# Substitutions in an antibody Fv against Aristolochia lachrymatory factor synthase

Target sequence: MEEGAQSRAVKWEGKAINHLRAASADKVWSLLEDFVSAQKWILNVETCYLVEGERNRVGCVRYCAGSLDPSVTAWAKEKLTAIDPGQRTLTYAIVDNNAGFGDYAATLKVLSDVEEGCAIEWSFVCDPVGAFSEDHFKSYFDLLAKTMAQRMEAELQATD

Starting Fv, with VH and VL each numbered sequentially: VH: EVQLQESGPSLVKPSQTLSLTCSVTGDSITIYSLNWIRKFPGNKLEYMGYINNEGDTYYNPSLKSRISITRDTSKNQYYLQLNSVTTEDTATYYCARLTIMFGTSYWGQGTTLTVSS VL: DVLMTQTPLSLPVSLGDQASISCRSSQSLNTSTGESYLEWYLQKPGQSPKLLIYKAFIRASGVPDRFSGSGSGTDFTLKISRVEAEDLGVYYCFQNKKLPLTFGAGTKLELK

In silico complex, binder last:
């Protein structure tokens, strides 16, 4: 085992909490727990489908992809590593990608202990991504999280 | 931080071939494409083409097969060749990574080429 | 090719003015998920183009909130709520949906 050097390696981490004041925690969780529907919620994801395992069970892998422009498609394969419906939480990790992610893992939680509606907490940890700054990456992550909450709230209001 | 720098001649005679180099520092060329764009006198921007991380190329049909884009991944360098230039090819030439994954776009400083007898 | 039409081509302003720039594309820039592949760039004198807005409305990192983008499909607008001296230059709309990628003719934002 390498000493010291790996324990001092820089990791990026972030957390975003977005409130859905017009949506119940159970309904938001029902959208989130459908792991293989990421294209509905996540900005820049155009395609999402199951490539390994049983849909929405621990160990399943989703393929997520988006065309950043006509010359480049970014993609990631993401494994569902934990899911707890009672706590309304799930954890996933990137197991393969072409976008420069290393050791990326994330957790999504639906929080119901809020004044009105619910909230989504989205957190991540990863190696530095390419030549992008940590601040640029965190700002983009915050945008992804805000957009997901807005899309889920809008979806639930439209079906009511 | 990703940096791009164009280099090459500032003056070329009509009918000659223009050759420019884009040097990239602070990044790998494995995922992104490298694009060439030029700005004419009068501020018009024209997209010229790309080479992507798999070595695939695209060339704007407006250049009528005069264009070639190549790379040397061991040097992190990209090359533009434009054959049979005329005075209408006088422009500032940019290399750029236009692929916006995290809300960033990287452009070189540009290099000005004059085509003149 | 997707034609990008910008109006106005020249926009004289005083500092502190609100400014608005329009861009129309000859084809829809939307994807099936409703995103628009429309970007706004600013090129200041002596500099290379700098990204301001992508996906029609998302500010690039470090861009002040006085810049906002709106629109979808074929009609897009960039607004500057209070023009500052550092905002002067040429603004371009740009589509990155269909090859060849194309720019508008530019809008020169300049002092009256």
């Amino acid at each position: 085992m390498e000493e010291g050097a790996q324990s001092r390696a820089v990791k990026w981490e972030g957390k975003a909490i977005n409130h859905l004041r017009a949506a119940s925690a159970d309904k938001v969780w029902s959208l989130l727990e459908d792991f293989v529907s990421a294209q509905k919620w996540i900005l820049n994801v155009e395609t999402c489908y199951l490539v390994e395992g049983e849909r929405n069970r621990v160990g399943c892998v989703r393929y997520c992809a988006g065309s950043l422009d006509p010359s480049v498609t970014a993609w990631a394969k993401e494994k569902l590593t934990a899911i707890d419906p009672g706590q309304r939480t799930l954890t996933y990790a990137i197991v393969d990608n072409n976008a420069g992610f290393g050791d990326y893992a994330a957790t999504l939680k639906v929080l119901s202990d809020v004044e009105e509606g619910c909230a989504i907490e989205w957190s991540f940890v990863c190696d530095p991504v390419g030549a992008f700054s940590e601040d640029h990456f965190k700002s983009y992550f915050d945008l992804l999280a805000k957009t997901m909450a807005q899309r889920m709230e809008a979806e639930l209001q439209a079906t009511d | 931080e990703v940096q791009l720098q164009e280099s090459g001649p500032s003056l070329v005679k009509p009918s000659q071939t223009l050759s420019l180099t884009c040097s990239v520092t602070g990044d790998s060329i494995t995922i992104y494409s490298l694009n060439w764009i030029r700005k004419f006198p009068g501020n018009k921007l024209e997209y010229m083409g790309y080479i992507n991380n798999e070595g695939d190329t695209y060339y704007n049909p407006s250049l009528k097969s005069r264009i070639s884009i190549t790379r040397d991944t061991s040097k992190n360098q990209y090359y533009l060749q434009l054959n049979s230039v005329t005075t209408e090819d006088t422009a500032t030439y940019y290399c750029a990574r236009l692929t916006i994954m995290f809300g960033t776009s990287y452009w070189g400083q540009g290099t000005t080429l004059t085509v003149s007898s | 090719d997707v034609l990008m039409t910008q109006t106005p081509l020249s926009l004289p302003v005083s500092l502190g003015d609100q400014a608005s720039i329009s861009c129309r594309s000859s084809q829809s820039l939307n994807t099936s998920t409703g995103e628009s592949y429309l970007e706004w760039y600013l090129q200041k004198p002596g500099q290379s183009p700098k990204l301001l807005i992508y996906k029609a409305f998302i500010r690039a990192s470090g861009v002040p909130d006085r810049f906002s983008g709106s629109g979808s499909g074929t009609d897009f607008t960039l607004k500057i709520s209070r023009v500052e001296a550092e905002d002067l230059g040429v603004y371009y709309c740009f589509q990155n949906k269909k090859l060849p990628l194309t720019f508008g003719a530019g809008t020169k934002l300049e002092l009256k």

All structures and effects on binding come from comparing predicted complexes, and none has been measured.

## Step 1: VH Y50F

Computed binding drops sharply with VH Y50F. In CDR-H2, Tyr50 rests against target Ser71, whereas the phenylalanine variant cannot be placed reliably on the target. The lost hydroxyl may matter beside that polar residue, though the packing contact alone does not explain the fall.

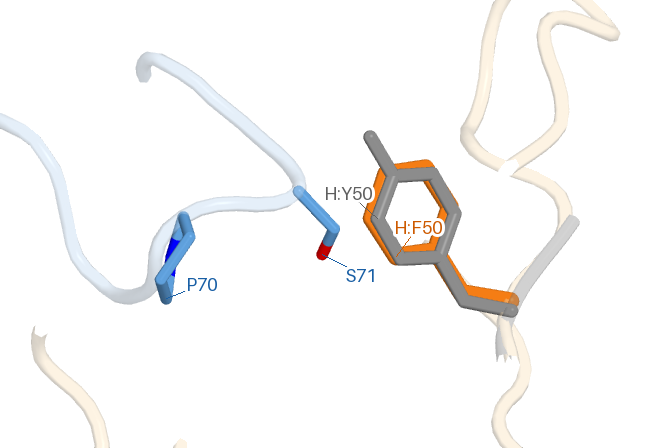
VH Y50F near target Pro70 and Ser71, with the old side chain gray, the new one orange and the target blue. These views use one predicted model apiece and draw its polar contacts as dashes; some don't hold up in repeat predictions, and the text doesn't count them.

## Step 2: VH F102L

VH F102L raises computed binding and becomes the parent sequence. In CDR-H3, Phe102 touches target Phe101, Val129, Phe132, Phe137 and Tyr140. Leucine keeps Phe132 and Tyr140 and adds Leu68, so this hydrophobic patch apparently accepts a smaller side chain. VH Ile31 and Tyr32 also reach Leu68, and VH Ser33 hydrogen-bonds to target Asp69, perhaps outweighing two hydrogen bonds lost elsewhere.

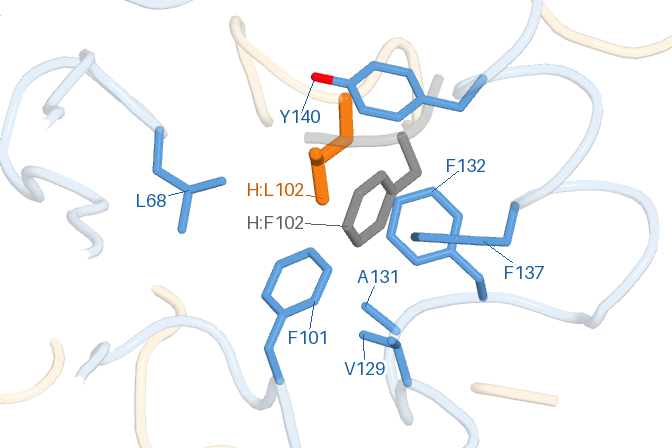
VH F102L among target Leu68, Phe101, Phe132, Phe137 and Tyr140.

## Step 3: VH I31L/I100V and VL Y37F

These three substitutions send computed binding far down, leaving no dependable pose. In the parent sequence, VH Ile31 contacts target Leu68, Val72, Asn98 and Ala99, VH Ile100 pairs its backbone with Leu68, and VL Tyr37 hydrogen-bonds to target Glu46. Altered aliphatic shapes or the missing hydroxyl could be responsible.

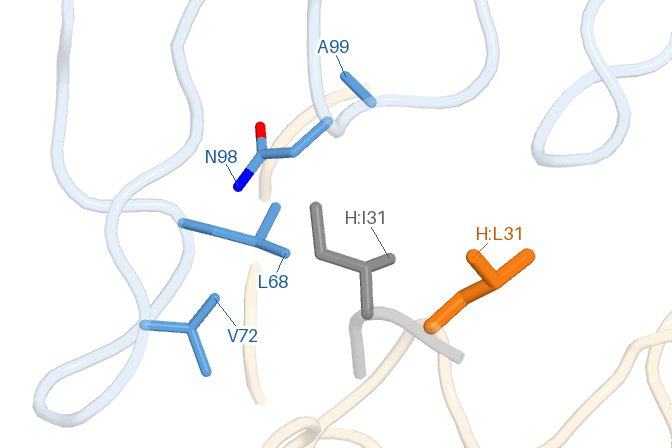
VH I31L, overlaid on the earlier pose, with target Leu68, Val72, Asn98 and Ala99.

## Step 4: VH S33P and VL Y54D

Computed binding falls steeply with this pair, and the model finds no convincing complex. VH Ser33 hydrogen-bonds to target Asp69 and Ser71, while proline has neither a hydroxyl nor a backbone NH to offer. Framework VL Tyr54 only grazes target Leu143, but aspartate puts a charge near that nonpolar residue. Either change could do the damage.

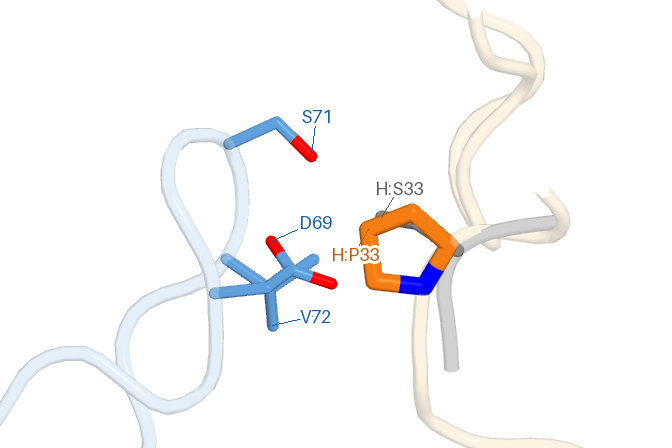
VH S33P, overlaid on the earlier pose, with target Asp69, Ser71 and Val72.

## Step 5: VH Y32A and VL T33V

Computed binding goes up, and both substitutions are carried forward. In CDR-H1, Ala32 gives up the tyrosine's packing against target Leu68 and Ala131, while neighbouring VH Ser33 gains a backbone hydrogen bond to target Asp69. Removing the ring may let the loop settle. In CDR-L1, Val33 packs against target Glu46, which threonine only brushed. Their separate shares are unknown.

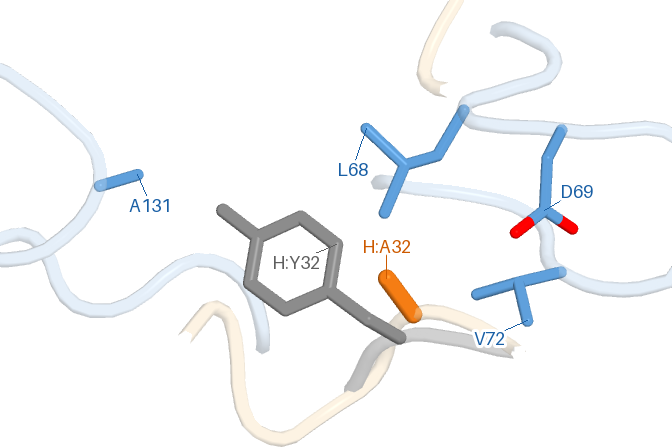
VH Y32A beside target Leu68, Asp69, Val72 and Ala131.

## Step 6: VH L102F/T104M and VL T31N

This trio lifts computed binding and gives the next parent sequence. VH Thr104 scarcely reaches target His136, but the longer methionine lies across Ala131, Phe132 and His136. The restored VH Phe102 keeps leucine's contacts with target Leu68 and Phe132, and adds Tyr140 and a backbone hydrogen bond to His136. VL Asn31 retains threonine's packing against target Glu46 and adds a hydrogen bond. Since leucine is favored in step 2, the gain may come from the accompanying substitutions or the changed surroundings.

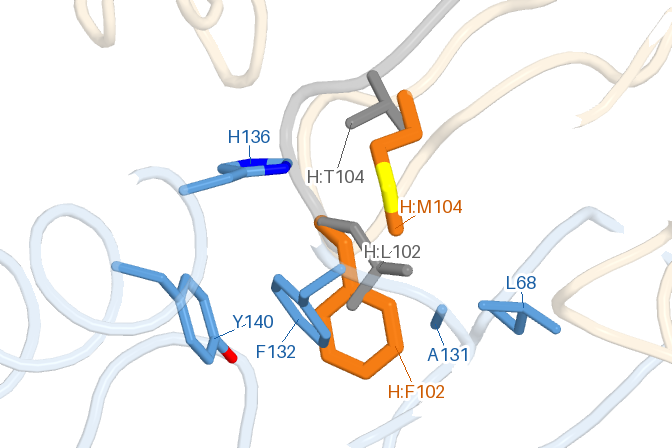
VH L102F/T104M with target Leu68, Ala131, Phe132, His136 and Tyr140.

## Step 7: VL S32D

VL S32D alone cuts computed binding heavily. Ser32 sits at the fringe of target Glu46, and aspartate holds no stable contact. VL Glu35 also ends up close to Glu46 and loses its packing against target Leu43. Repulsion among the acidic groups is the likely cause.

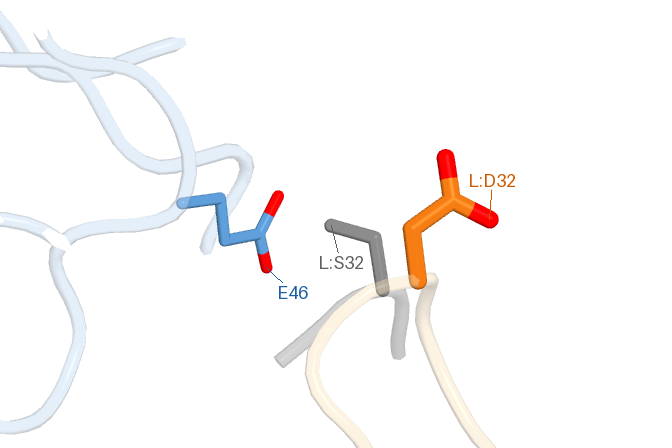
VL S32D near target Glu46.

## Step 8: VH Y50N/M101T and VL E35H

Here computed binding goes down. VH Asn50 trades packing against target Ser71 for a hydrogen bond. VH Thr101 hydrogen-bonds to the backbone of target Ser67 and Leu68 but loses methionine's packing against Gly66, Ser67 and Ala74. VL His35 makes a hydrogen bond to target Arg151 where glutamate made a salt bridge. The new polar contacts seem not to repay the lost packing and charge pairing.

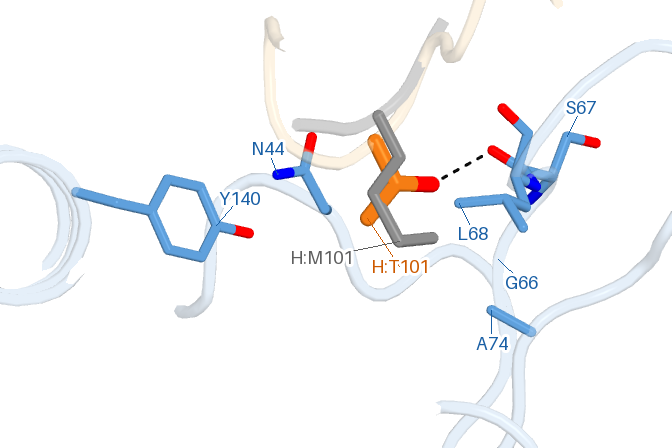
VH M101T with target Asn44, Gly66, Ser67, Leu68, Ala74 and Tyr140.

## Step 9: VH Y106R and VL Y54R

A large loss of computed binding follows these two arginine substitutions. VH Tyr106 skims target Ala131, and arginine finds no lasting partner. At VL 54, both residues lightly touch target Tyr140 and Leu143, with arginine also brushing Asn44. Such faint contacts do not explain the loss, though the tyrosines may support the Fv's own structure.

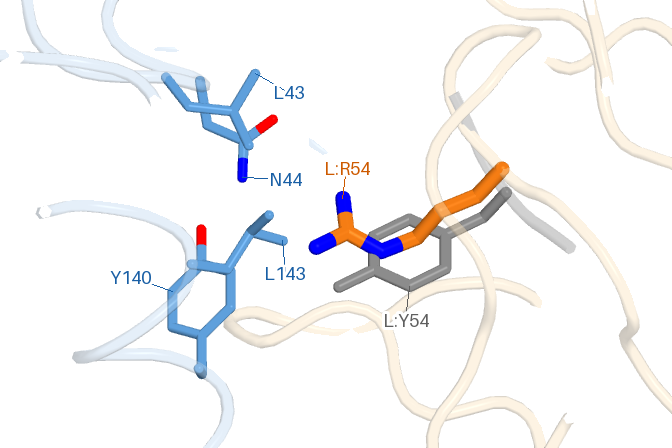
VL Y54R near target Leu43, Asn44, Tyr140 and Leu143.

## Step 10: VH I100Y

With VH I100Y, computed binding plunges. Ile100 packs against target Leu68 and Asp69 and makes a backbone-to-backbone hydrogen bond with Leu68. Tyrosine loses all of this and touches Ala131 instead, while VH Ile31 parts from target Leu68 and Val72. The ring is probably too bulky for the original fit.

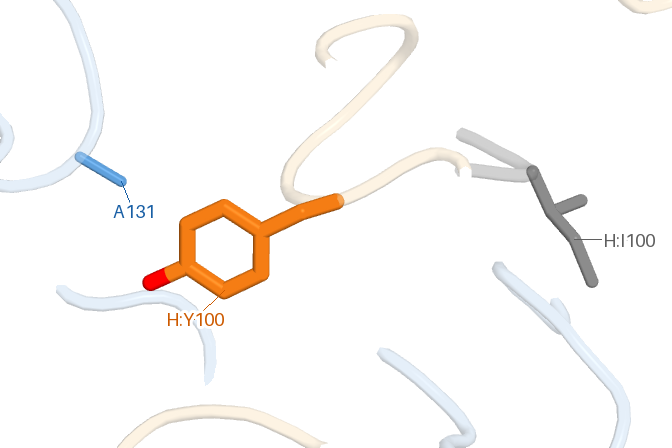
VH I100Y and target Ala131, with the earlier binder overlaid on the new pose.

## Step 11: VL Y37I/K55Y

Computed binding rises with VL Y37I/K55Y, which joins the parent sequence. Ile37 drops the tyrosine's hydrogen bonds to target Glu46 and Ser67 and makes no persistent contact. In CDR-L2, Tyr55 exchanges lysine's hydrogen bond to target Asn44 for packing against Leu43. VH Asn52 gains a hydrogen bond to target Ser71, but three others to Asn44 and Glu46 disappear. Covering Leu43 may be worth more than these polar contacts.

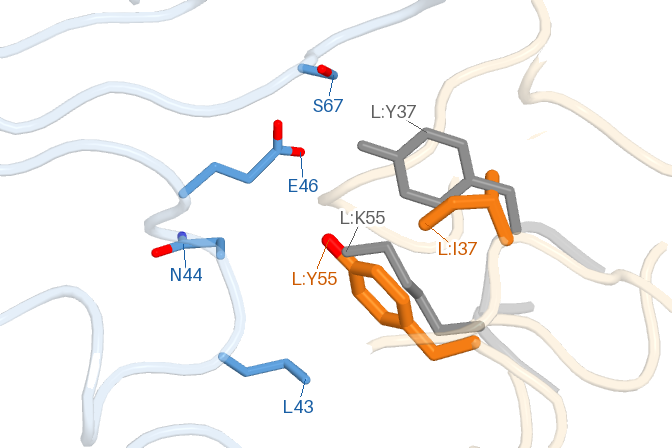
VL Y37I/K55Y with target Leu43, Asn44, Glu46 and Ser67.

## Step 12: VH T99I/M104T and VL V33T

This combination lowers computed binding greatly. VH Ile99 packs against target Leu68 as threonine did, but VH Thr104 keeps only His136, releasing Ala131 and Phe132, and VL Thr33 loosens the contact with target Glu46. VH Ser33 also loses both hydrogen bonds to target Asp69, possibly because position 99 is now larger and nonpolar. No single substitution can be blamed.

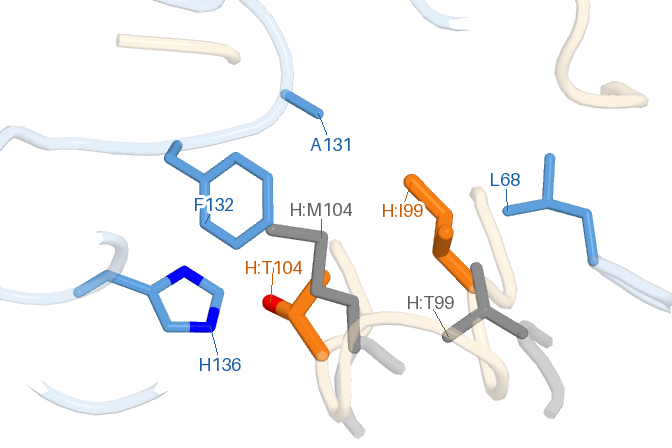
VH T99I/M104T with target Leu68, Ala131, Phe132 and His136.

## Step 13: VH F102K and VL Y55M

Computed binding goes down markedly, and the Fv shifts on the target. VH Lys102 abandons target Leu68, Phe132 and Tyr140 for His136, and VH Ser33 loses its bonds to target Asp69. VL Met55 keeps target Leu43 and adds Asn44. A charge at the hydrophobic patch is the more plausible culprit, although it is not tested alone.

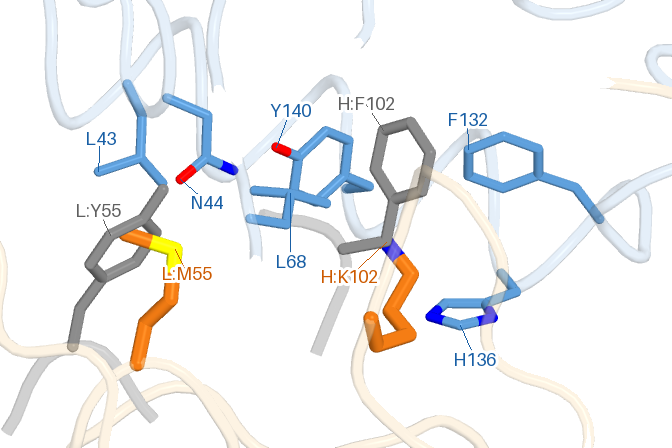
VH F102K and VL Y55M with target Leu43, Asn44, Leu68, Phe132, His136 and Tyr140.

## Step 14: VL V33T/Y55K

Reverting these two positions brings computed binding down. Thr33 only brushes target Val45 and Glu46, and Lys55 regains its hydrogen bond to target Asn44 at the expense of packing against Leu43. VL Asn31 and Ile58 also lose packing against Glu46 and Leu43, respectively. This suggests that Val33, Tyr55 or both contribute.

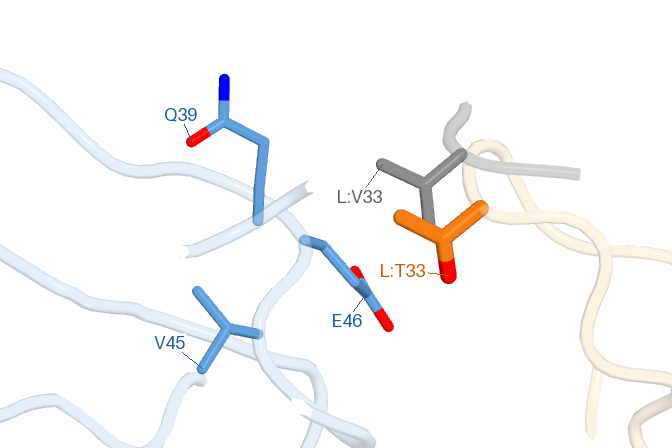
VL V33T near target Gln39, Val45 and Glu46.

## The final design

The best design comes from step 11 and carries VH Y32A/T104M and VL T31N/T33V/Y37I/K55Y. Its interface is confidently modelled, and its computed binding is far above that of the starting Fv.

Final sequence: VH: EVQLQESGPSLVKPSQTLSLTCSVTGDSITIASLNWIRKFPGNKLEYMGYINNEGDTYYNPSLKSRISITRDTSKNQYYLQLNSVTTEDTATYYCARLTIMFGMSYWGQGTTLTVSS VL: DVLMTQTPLSLPVSLGDQASISCRSSQSLNNSVGESILEWYLQKPGQSPKLLIYYAFIRASGVPDRFSGSGSGTDFTLKISRVEAEDLGVYYCFQNKKLPLTFGAGTKLELK

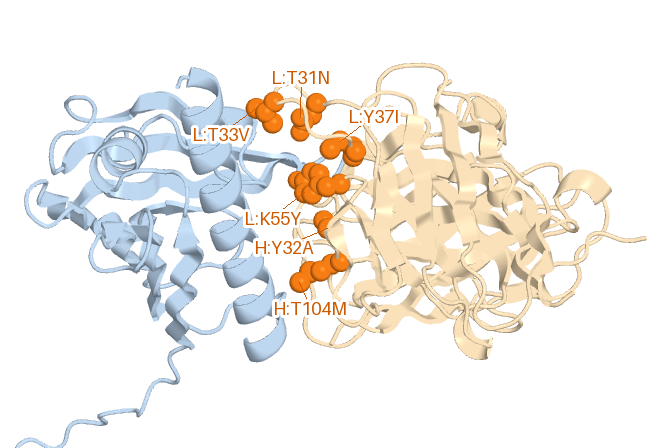
The final complex, with the target pale blue, the Fv pale orange and side chains that differ from the start as orange spheres.

## What the predictions favor

The predictions favor a hydrophobic CDR-H3 centred on target Leu68. That means isoleucine at VH 100, methionine at VH 101, phenylalanine or leucine at VH 102 against Phe132 and Tyr140, and methionine at VH 104 over Ala131 and His136. Target Asp69 and Ser71 take hydrogen bonds from VH Ser33, Tyr50 and Asn52, with a small residue at VH 32 alongside. The best design also packs VL Val33 against target Glu46, covers Leu43 with VL Tyr55 and pairs VL Glu35 with Arg151.

The clearest things to avoid, each tested alone, are phenylalanine at VH 50, tyrosine at VH 100 and aspartate at VL 32. Combined substitutions also argue, less firmly, against proline at VH 33 and charged residues at VH 102, VH 106 or VL 54.